Interviewer: The target is a phage tail assembly protein: MSKIKLKFPVNHDDKTISELTLRRPNVRDHIYLDHQKAAMKREGKVLDEVEKDAMMYARLADVDDAVIHKLDMVDWGKCRKFYLDCLKDSKDSTQKIEIN

The starting antibody Fv, numbered sequentially along each chain, is: VH: EVQLVESGAEVKKPGSSVKVSCKASGGSISDRPITWVRQAPGQGLEWVGGFNPKSGYRNYAQKFQGRVTITADESTSTAYMELTSLTSEDTAVYYCARALNDYSNTLDPWGQGTLVTVSS VL: DIQLTQSPSSLSASVGDRVTITCQASQDIHKLLNWYQQKPGKAPNLLIYDANTLHTGVPSRFRGSGSGTDFTFTISSLQPEDIATYYCQQDLVKPVTFGQGTRLEIK

Predicted complex (target, then binder):
């Protein structure tokens, strides 16, 4: 879990959101994205990379996609950094030195 | 081993509101999402909604949107579901259930259920 | 929304019989399907998650299989305490949805 404090809070459903708590992604989250891609294709829509990433962050934070759509790009960058960091071994900075 | 204990049965008149409580013991209510599921007499299971204590996000089935509010009080390890504008179609057993983990809607354990009867 | 259709809606079987219940999803849900047992007058109880993973403490006579849209729940040797209604539940998307249930009785 990582708490991401929003530099630019967002309003959603008459509440101000100033923090997102993201869990680490797993393979089930990608299965979910594949399902969403298929569902959009049935509606004649294409899932672009920005919307794919937005769905991922919304799922990890367990919030409505609309919350992620409203993020300032600075705060979006915090979500992206957290996601990309999760793809690395927790020892990446030290493990790059050690090489298992 | 977390256990969920719900409030007692209630009889309500149409147009009124009900608030069912769900108290966690043997663990905190704040470490997993809490889900509410109802079951009308002789019928199947129907998802009402849920609350994620870490995100603060509340998610409701469309048919309950505007009538249901799910809340939690961490200091008492208690979740609540309030349903307003009751009709006889809301007569059901209301279950709270805890997510098995923080990434799925796999439900274990469940509360014992609260019968809400709406009659004139 | 993902609809789940169970078959049969009810069945009767004898102690020691092999019992098979199916669940069909309206969309591909991979292995993200759970099975619950609800005994008369009680809350549902988790038996199997992720199609084929037996929950802790659940007897080994219970088994799940399948992926995609077609799933099977099996009791290898029916016991008297297995009288219940069984529900499948998809675990991919919200809204959370359940099958309509399969009522199992002992002859």
């Amino acid at each position: 879990m990582s708490k991401i404090k929003l530099k630019f809070p967002v309003n959603h459903d008459d509440k101000t959101i100033s923090e997102l708590t993201l869990r680490r992604p797993n393979v089930r989250d990608h299965i979910y994205l594949d399902h969403q891609k298929a569902a959009m294709k049935r509606e004649g829509k294409v899932l672009d990379e920005v919307e794919k990433d937005a769905m991922m962050y919304a799922r990890l934070a367990d919030v409505d996609d609309a919350v992620i759509h409203k993020l300032d790009m600075v705060d979006w960058g915090k979500c992206r950094k957290f996601y990309l960091d999760c793809l690395k071994d927790s020892k990446d900075s030290t493990q790059k030195i050690e090489i298992n | 081993e977390v256990q969920l204990v719900e409030s007692g049965a209630e009889v309500k008149k149409p147009g009124s509101s009900v608030k069912v409580s769900c108290k966690a013991s043997g663990g905190s209510i704040s470490d997993r999402p809490i889900t509410w599921v109802r079951q009308a007499p002789g019928q199947g299971l129907e998802w009402v909604g849920g609350f994620n204590p870490k995100s603060g996000y509340r998610n409701y089935a469309q048919k309950f949107q505007g009538r249901v509010t799910i809340t939690a009080d961490e200091s008492t390890s208690t979740a609540y579901m309030e349903l307003t504008s009751l009709t006889s179609e809301d007569t059901a057993v209301y279950y709270c259930a805890r997510a098995l983990n923080d990434y799925s809607n796999t439900l274990d354990p469940w509360g014992q259920g609260t019968l809400v009867t709406v009659s004139s | 929304d993902i609809q789940l259709t169970q078959s049969p809606s009810s069945l009767s079987a004898s102690v020691g019989d092999r019992v098979t219940i199916t669940c069909q999803a309206s969309q591909d849900i991979h292995k993200l399907l759970n099975w619950y047992q609800q005994k008369p007058g009680k809350a549902p109880n988790l038996l199997i998650y992720d199609a084929n993973t037996l929950h802790t403490g659940v007897p080994s006579r219970f088994r799940g299989s399948g992926s995609g849209t077609d799933f099977t729940f099996t009791i290898s040797s029916l016991q008297p305490e297995d009288i219940a209604t069984y529900y499948c539940q998809q675990d991919l998307v919200k809204p959370v949805t359940f099958g309509q249930g399969t009522r199992l009785e002992i002859k």

Designer: All structures and binding outcomes here are computed predictions, and none has been measured.

Interviewer: The first mutation is light L32->I, at a leucine that rests against target R28. What happens?

Designer: The modelled interface stays about level with the starting design, which remains our reference. Isoleucine still meets R28, and light I2 picks up a contact with target H35. A similar hydrophobic side chain seems to do the same job.

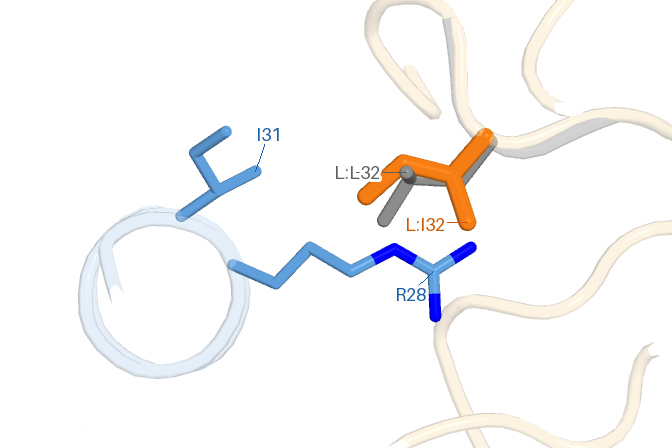
Light L32->I is shown with the old side chain in gray, the new one in orange, and target R28 and I31 in blue. Only one of the repeated predictions is pictured each time, with dashes for its possible hydrogen bonds; the text counts only contacts that most of the models share.

Interviewer: Heavy Y103, in CDR-H3, lies against target R23 and R28. What about Y103->I?

Designer: The modelled interface deteriorates sharply, and the mutant has no reliable bound pose. Aromatic rings pair well with arginine's flat, charged end, which isoleucine probably cannot imitate.

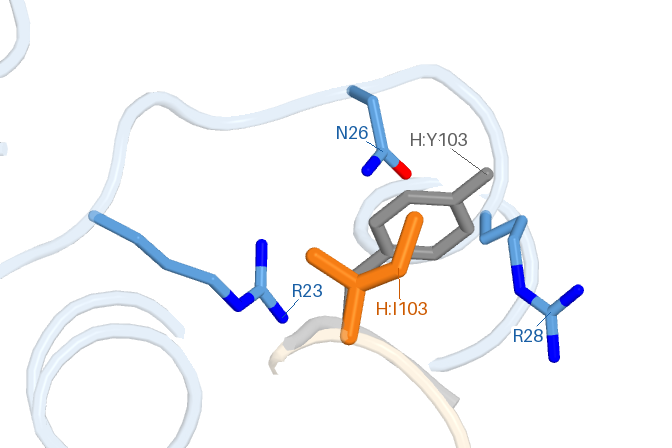
Heavy Y103->I is shown with target R23, N26 and R28.

Interviewer: Its neighbour, heavy S104, only grazes target R28. How does S104->Q fare?

Designer: There is little change. The longer glutamine does settle against R28, but that contact apparently adds little.

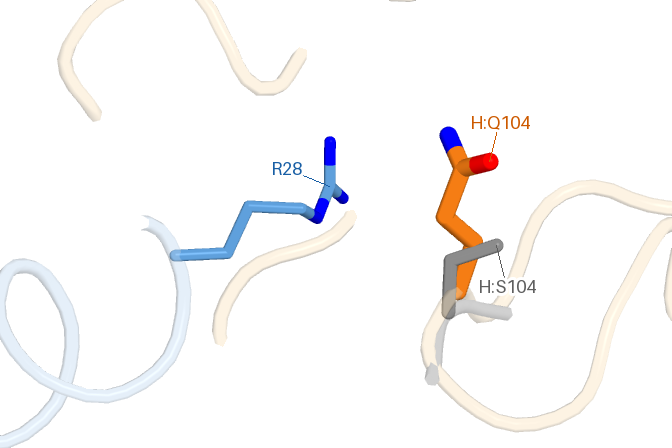
Heavy S104->Q is shown beside target R28.

Interviewer: Light L92, in CDR-L3, sits against I31, Y32 and H35 on a target helix. What does L92->G do?

Designer: It causes a large deterioration, leaving no dependable pose. Glycine has no side chain, so it presumably leaves this largely hydrophobic patch uncovered.

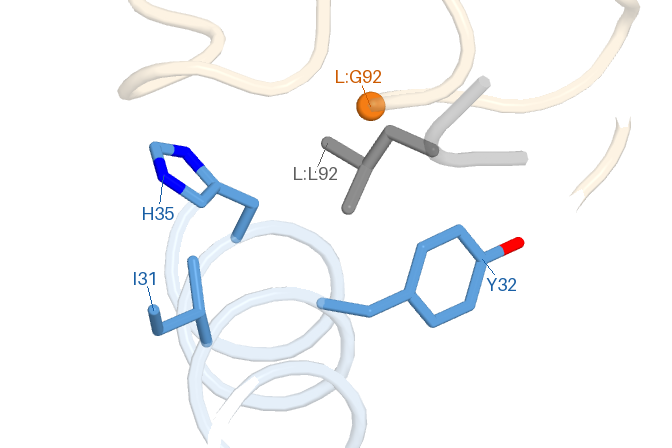
Light L92->G is shown with target I31, Y32 and H35.

Interviewer: Heavy K54, in CDR-H2, touches target M1 and hydrogen-bonds through its backbone to target T21. And K54->S?

Designer: The modelled interface holds steady. Serine rests against T21, without the M1 contact or the hydrogen bond, which suggests that neither is essential.

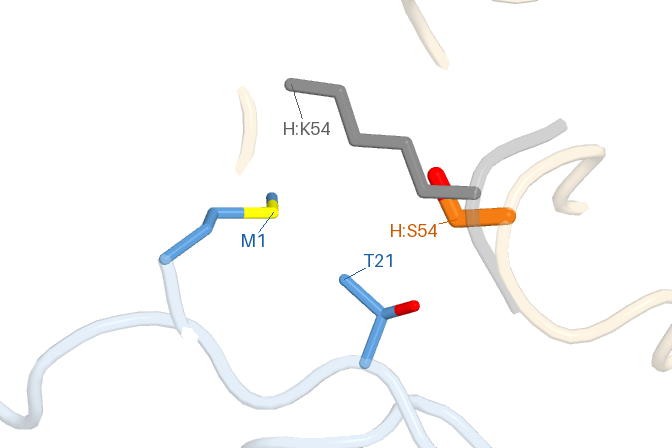
Heavy K54->S is shown with target M1 and T21.

Interviewer: Back at light L92, against target I31, Y32 and H35, what comes of L92->F?

Designer: This mutant is far worse than the reference and cannot be placed with confidence. Hydrophobicity alone seems insufficient, and the rigid ring may be the wrong size or shape for the patch.

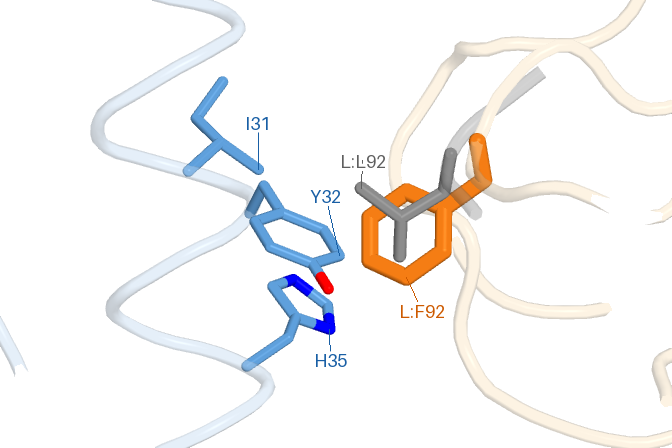
Light L92->F is shown with target I31, Y32 and H35.

Interviewer: Suppose the tyrosine touching target R23 and R28 becomes leucine, heavy Y103->L?

Designer: The modelled interface deteriorates greatly, with no trustworthy pose to inspect. Leucine branches differently from isoleucine, yet both lack tyrosine's ring and hydroxyl, which is the likely problem.

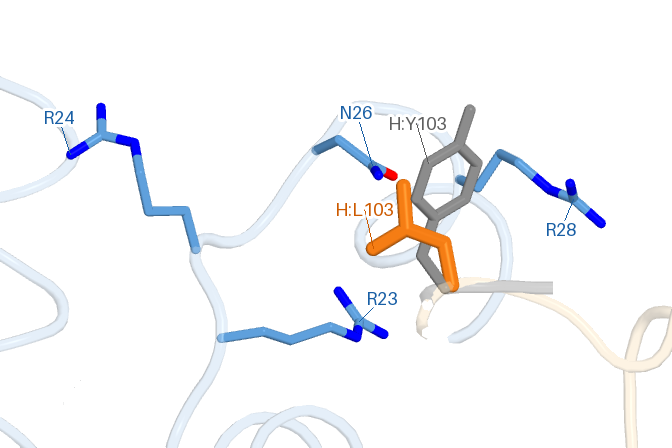
Heavy Y103->L is shown with target R23, R24, N26 and R28.

Interviewer: Heavy D102 makes a backbone hydrogen bond to target R23. What follows from D102->T?

Designer: The modelled interface deteriorates, and the pose becomes uncertain. Although that bond uses the backbone, aspartate's side chain may help shape the loop or complement the nearby positive charge.

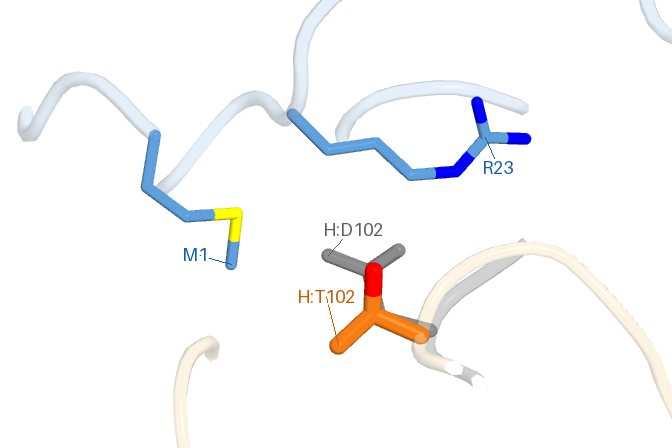
Heavy D102->T is shown with target M1 and R23.

Interviewer: Heavy Y57 lies across the target loop at D62, V63 and D64. What is the effect of Y57->A?

Designer: The mutant comes out roughly even with the reference. Alanine keeps only the D62 contact, so the ring's wider coverage appears dispensable.

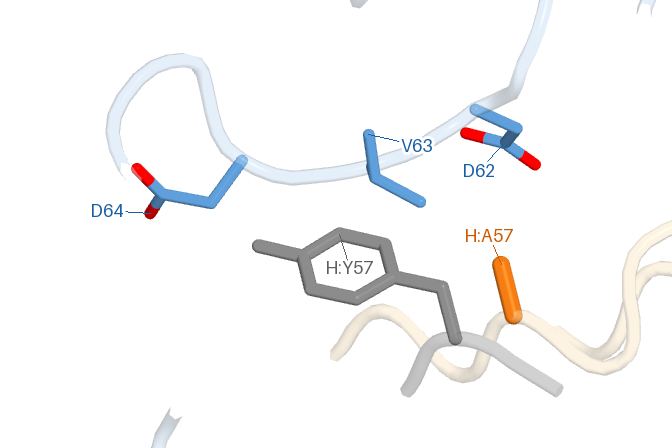
Heavy Y57->A is shown with target D62, V63 and D64.

Interviewer: What about light L92->S, again at the leucine facing target I31, Y32 and H35?

Designer: The deterioration is severe, and no convincing pose emerges. A small polar side chain is probably a poor substitute for leucine's nonpolar surface against this helix.

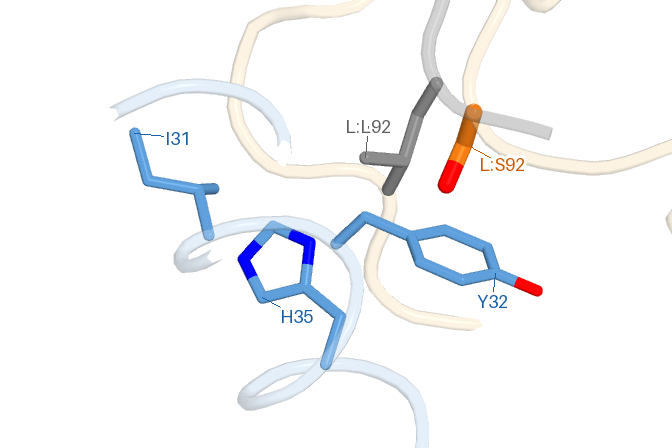
Light L92->S is shown with target I31, Y32 and H35.

Interviewer: Light N52, in CDR-L2, has no consistent contact with the target. What does N52->D bring?

Designer: The modelled interface improves, and this mutant becomes the reference. Aspartate makes no steady contact either, so contacts do not explain the gain. Extra negative charge might suit this arginine-rich face of the target from a distance.

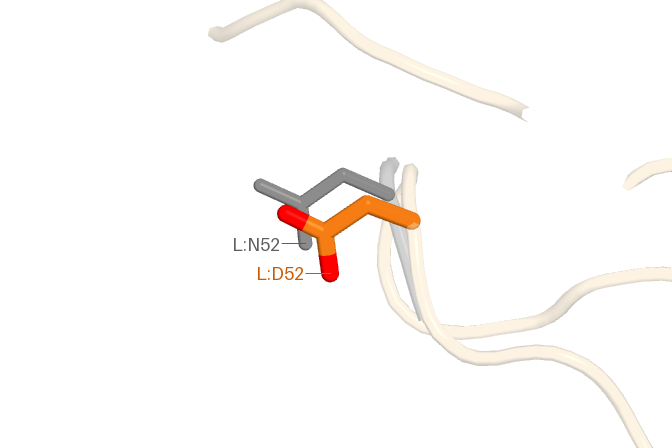
Light N52->D is shown with no target residue close enough to draw.

Interviewer: On that background, how does heavy Y103->R do, replacing the ring against target R23 and R28?

Designer: It falls far below the new reference, with no settled pose. The likely causes are the loss of tyrosine and a positive charge placed beside two arginines.

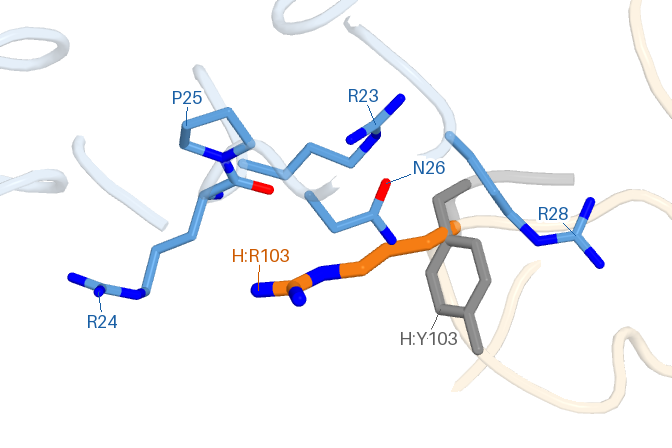
Heavy Y103->R is shown with target R23, R24, P25, N26 and R28.

Interviewer: And heavy Y103->M, at the same contact with those two target arginines?

Designer: Again the modelled interface deteriorates steeply, and the binder's placement is unresolved. Even a flexible, uncharged side chain seems unable to stand in for tyrosine.

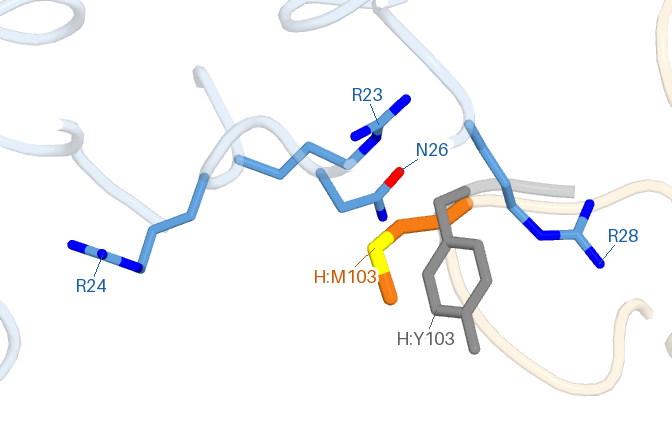
Heavy Y103->M is shown with target R23, R24, N26 and R28.

Interviewer: Heavy A99, in CDR-H3, makes no lasting target contact. What happens with A99->L?

Designer: The modelled interface improves greatly, so the mutation joins light N52->D in the reference. Leucine also lacks a steady target contact, leaving the cause unclear. Its bulk may support the loop carrying heavy D102 and Y103.

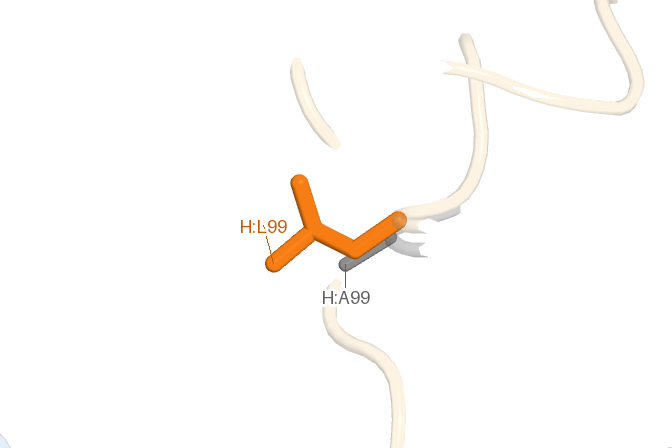
Heavy A99->L is shown with no target residue near enough to draw.

Interviewer: How about heavy S104->R, where serine just brushes target R28?

Designer: The modelled interface deteriorates. The new arginine presses against R28, bringing like charges together, while heavy D102 loses its hydrogen bond and packing with target R23. Since glutamine is tolerated here, charge is a likelier culprit than size alone.

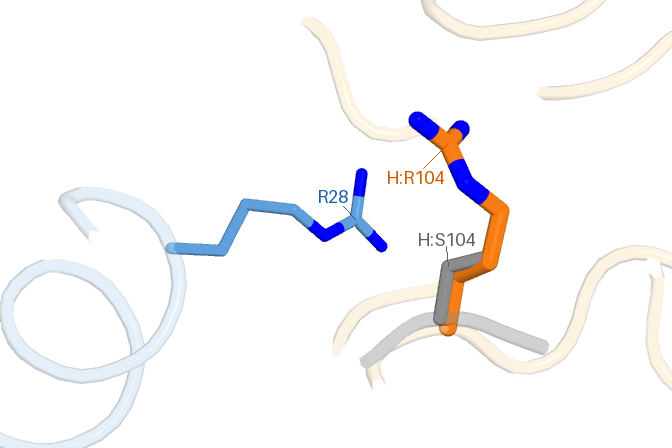
Heavy S104->R is shown beside target R28.

Interviewer: Heavy S55 hydrogen-bonds to the backbone of target D62. Where does S55->K lead?

Designer: To a large deterioration. Lysine trades that bond for others to the backbones of target T21, L60 and A61, and lies against T21, A61 and D62. These added contacts do not account for the result, though confining a long, charged side chain could cost more than they repay.

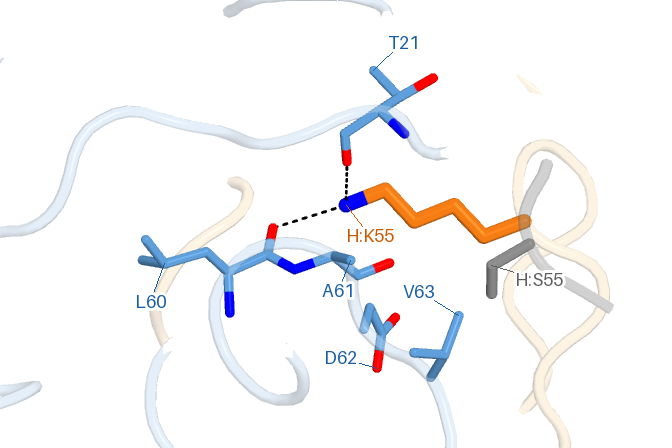
Heavy S55->K is shown with target T21, L60, A61, D62 and V63.

Interviewer: Light L32 leans on target R28. What does L32->Q do?

Designer: The modelled interface deteriorates markedly. Glutamine still touches R28, so the contact alone is no explanation. With isoleucine tolerated, the position seems to need a nonpolar side chain.

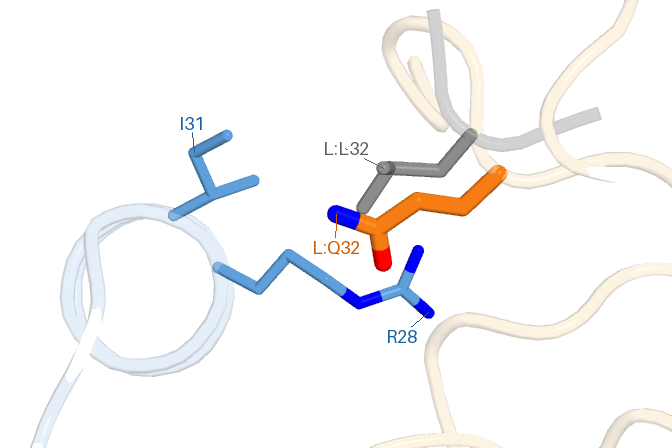
Light L32->Q is shown with target R28 and I31.

Interviewer: Which design is best overall?

Designer: The one carrying light N52->D + heavy A99->L. Its modelled interface is far better than the starting one, and the prediction is moderately confident. Its sequence is: VH: EVQLVESGAEVKKPGSSVKVSCKASGGSISDRPITWVRQAPGQGLEWVGGFNPKSGYRNYAQKFQGRVTITADESTSTAYMELTSLTSEDTAVYYCARLLNDYSNTLDPWGQGTLVTVSS VL: DIQLTQSPSSLSASVGDRVTITCQASQDIHKLLNWYQQKPGKAPNLLIYDADTLHTGVPSRFRGSGSGTDFTFTISSLQPEDIATYYCQQDLVKPVTFGQGTRLEIK

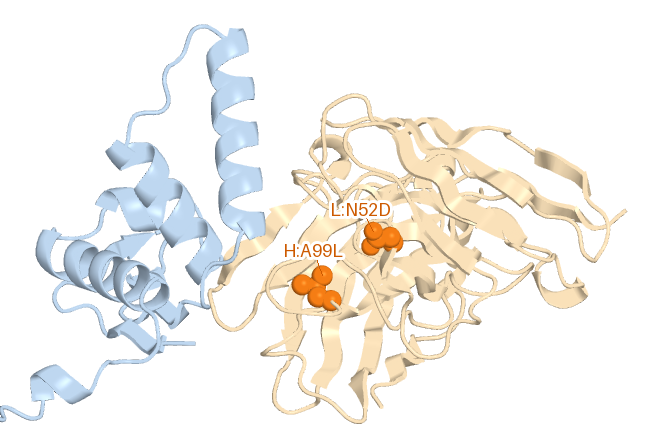
The whole final complex shows the target in pale blue and the binder in pale orange, with light N52->D + heavy A99->L as orange spheres.

Interviewer: So what does this target want from a binder?

Designer: The predictions favor two main anchors: tyrosine at heavy 103 against target R23 and R28, and leucine at light 92 against target I31, Y32 and H35. Every replacement tried at either does far worse, although no other aromatic residue is tested at heavy 103.

Around the target arginines, they favor aspartate at heavy 102 and a nonpolar side chain at light 32. Light D50 and D91 also form modelled salt bridges with target R28, but no mutation tests their importance. At target D62, the preference is for the small, hydrogen-bonding heavy S55, alongside an untested hydrogen bond from heavy N52. Heavy K54 and Y57 each tolerate the smaller residue tried.

Away from direct contact, the predictions favor aspartate at light 52 and leucine at heavy 99, possibly for charge and loop support. They disfavor replacing either anchor, putting arginine beside target R28 at heavy 103 or 104, and introducing threonine at heavy 102, lysine at heavy 55 or glutamine at light 32.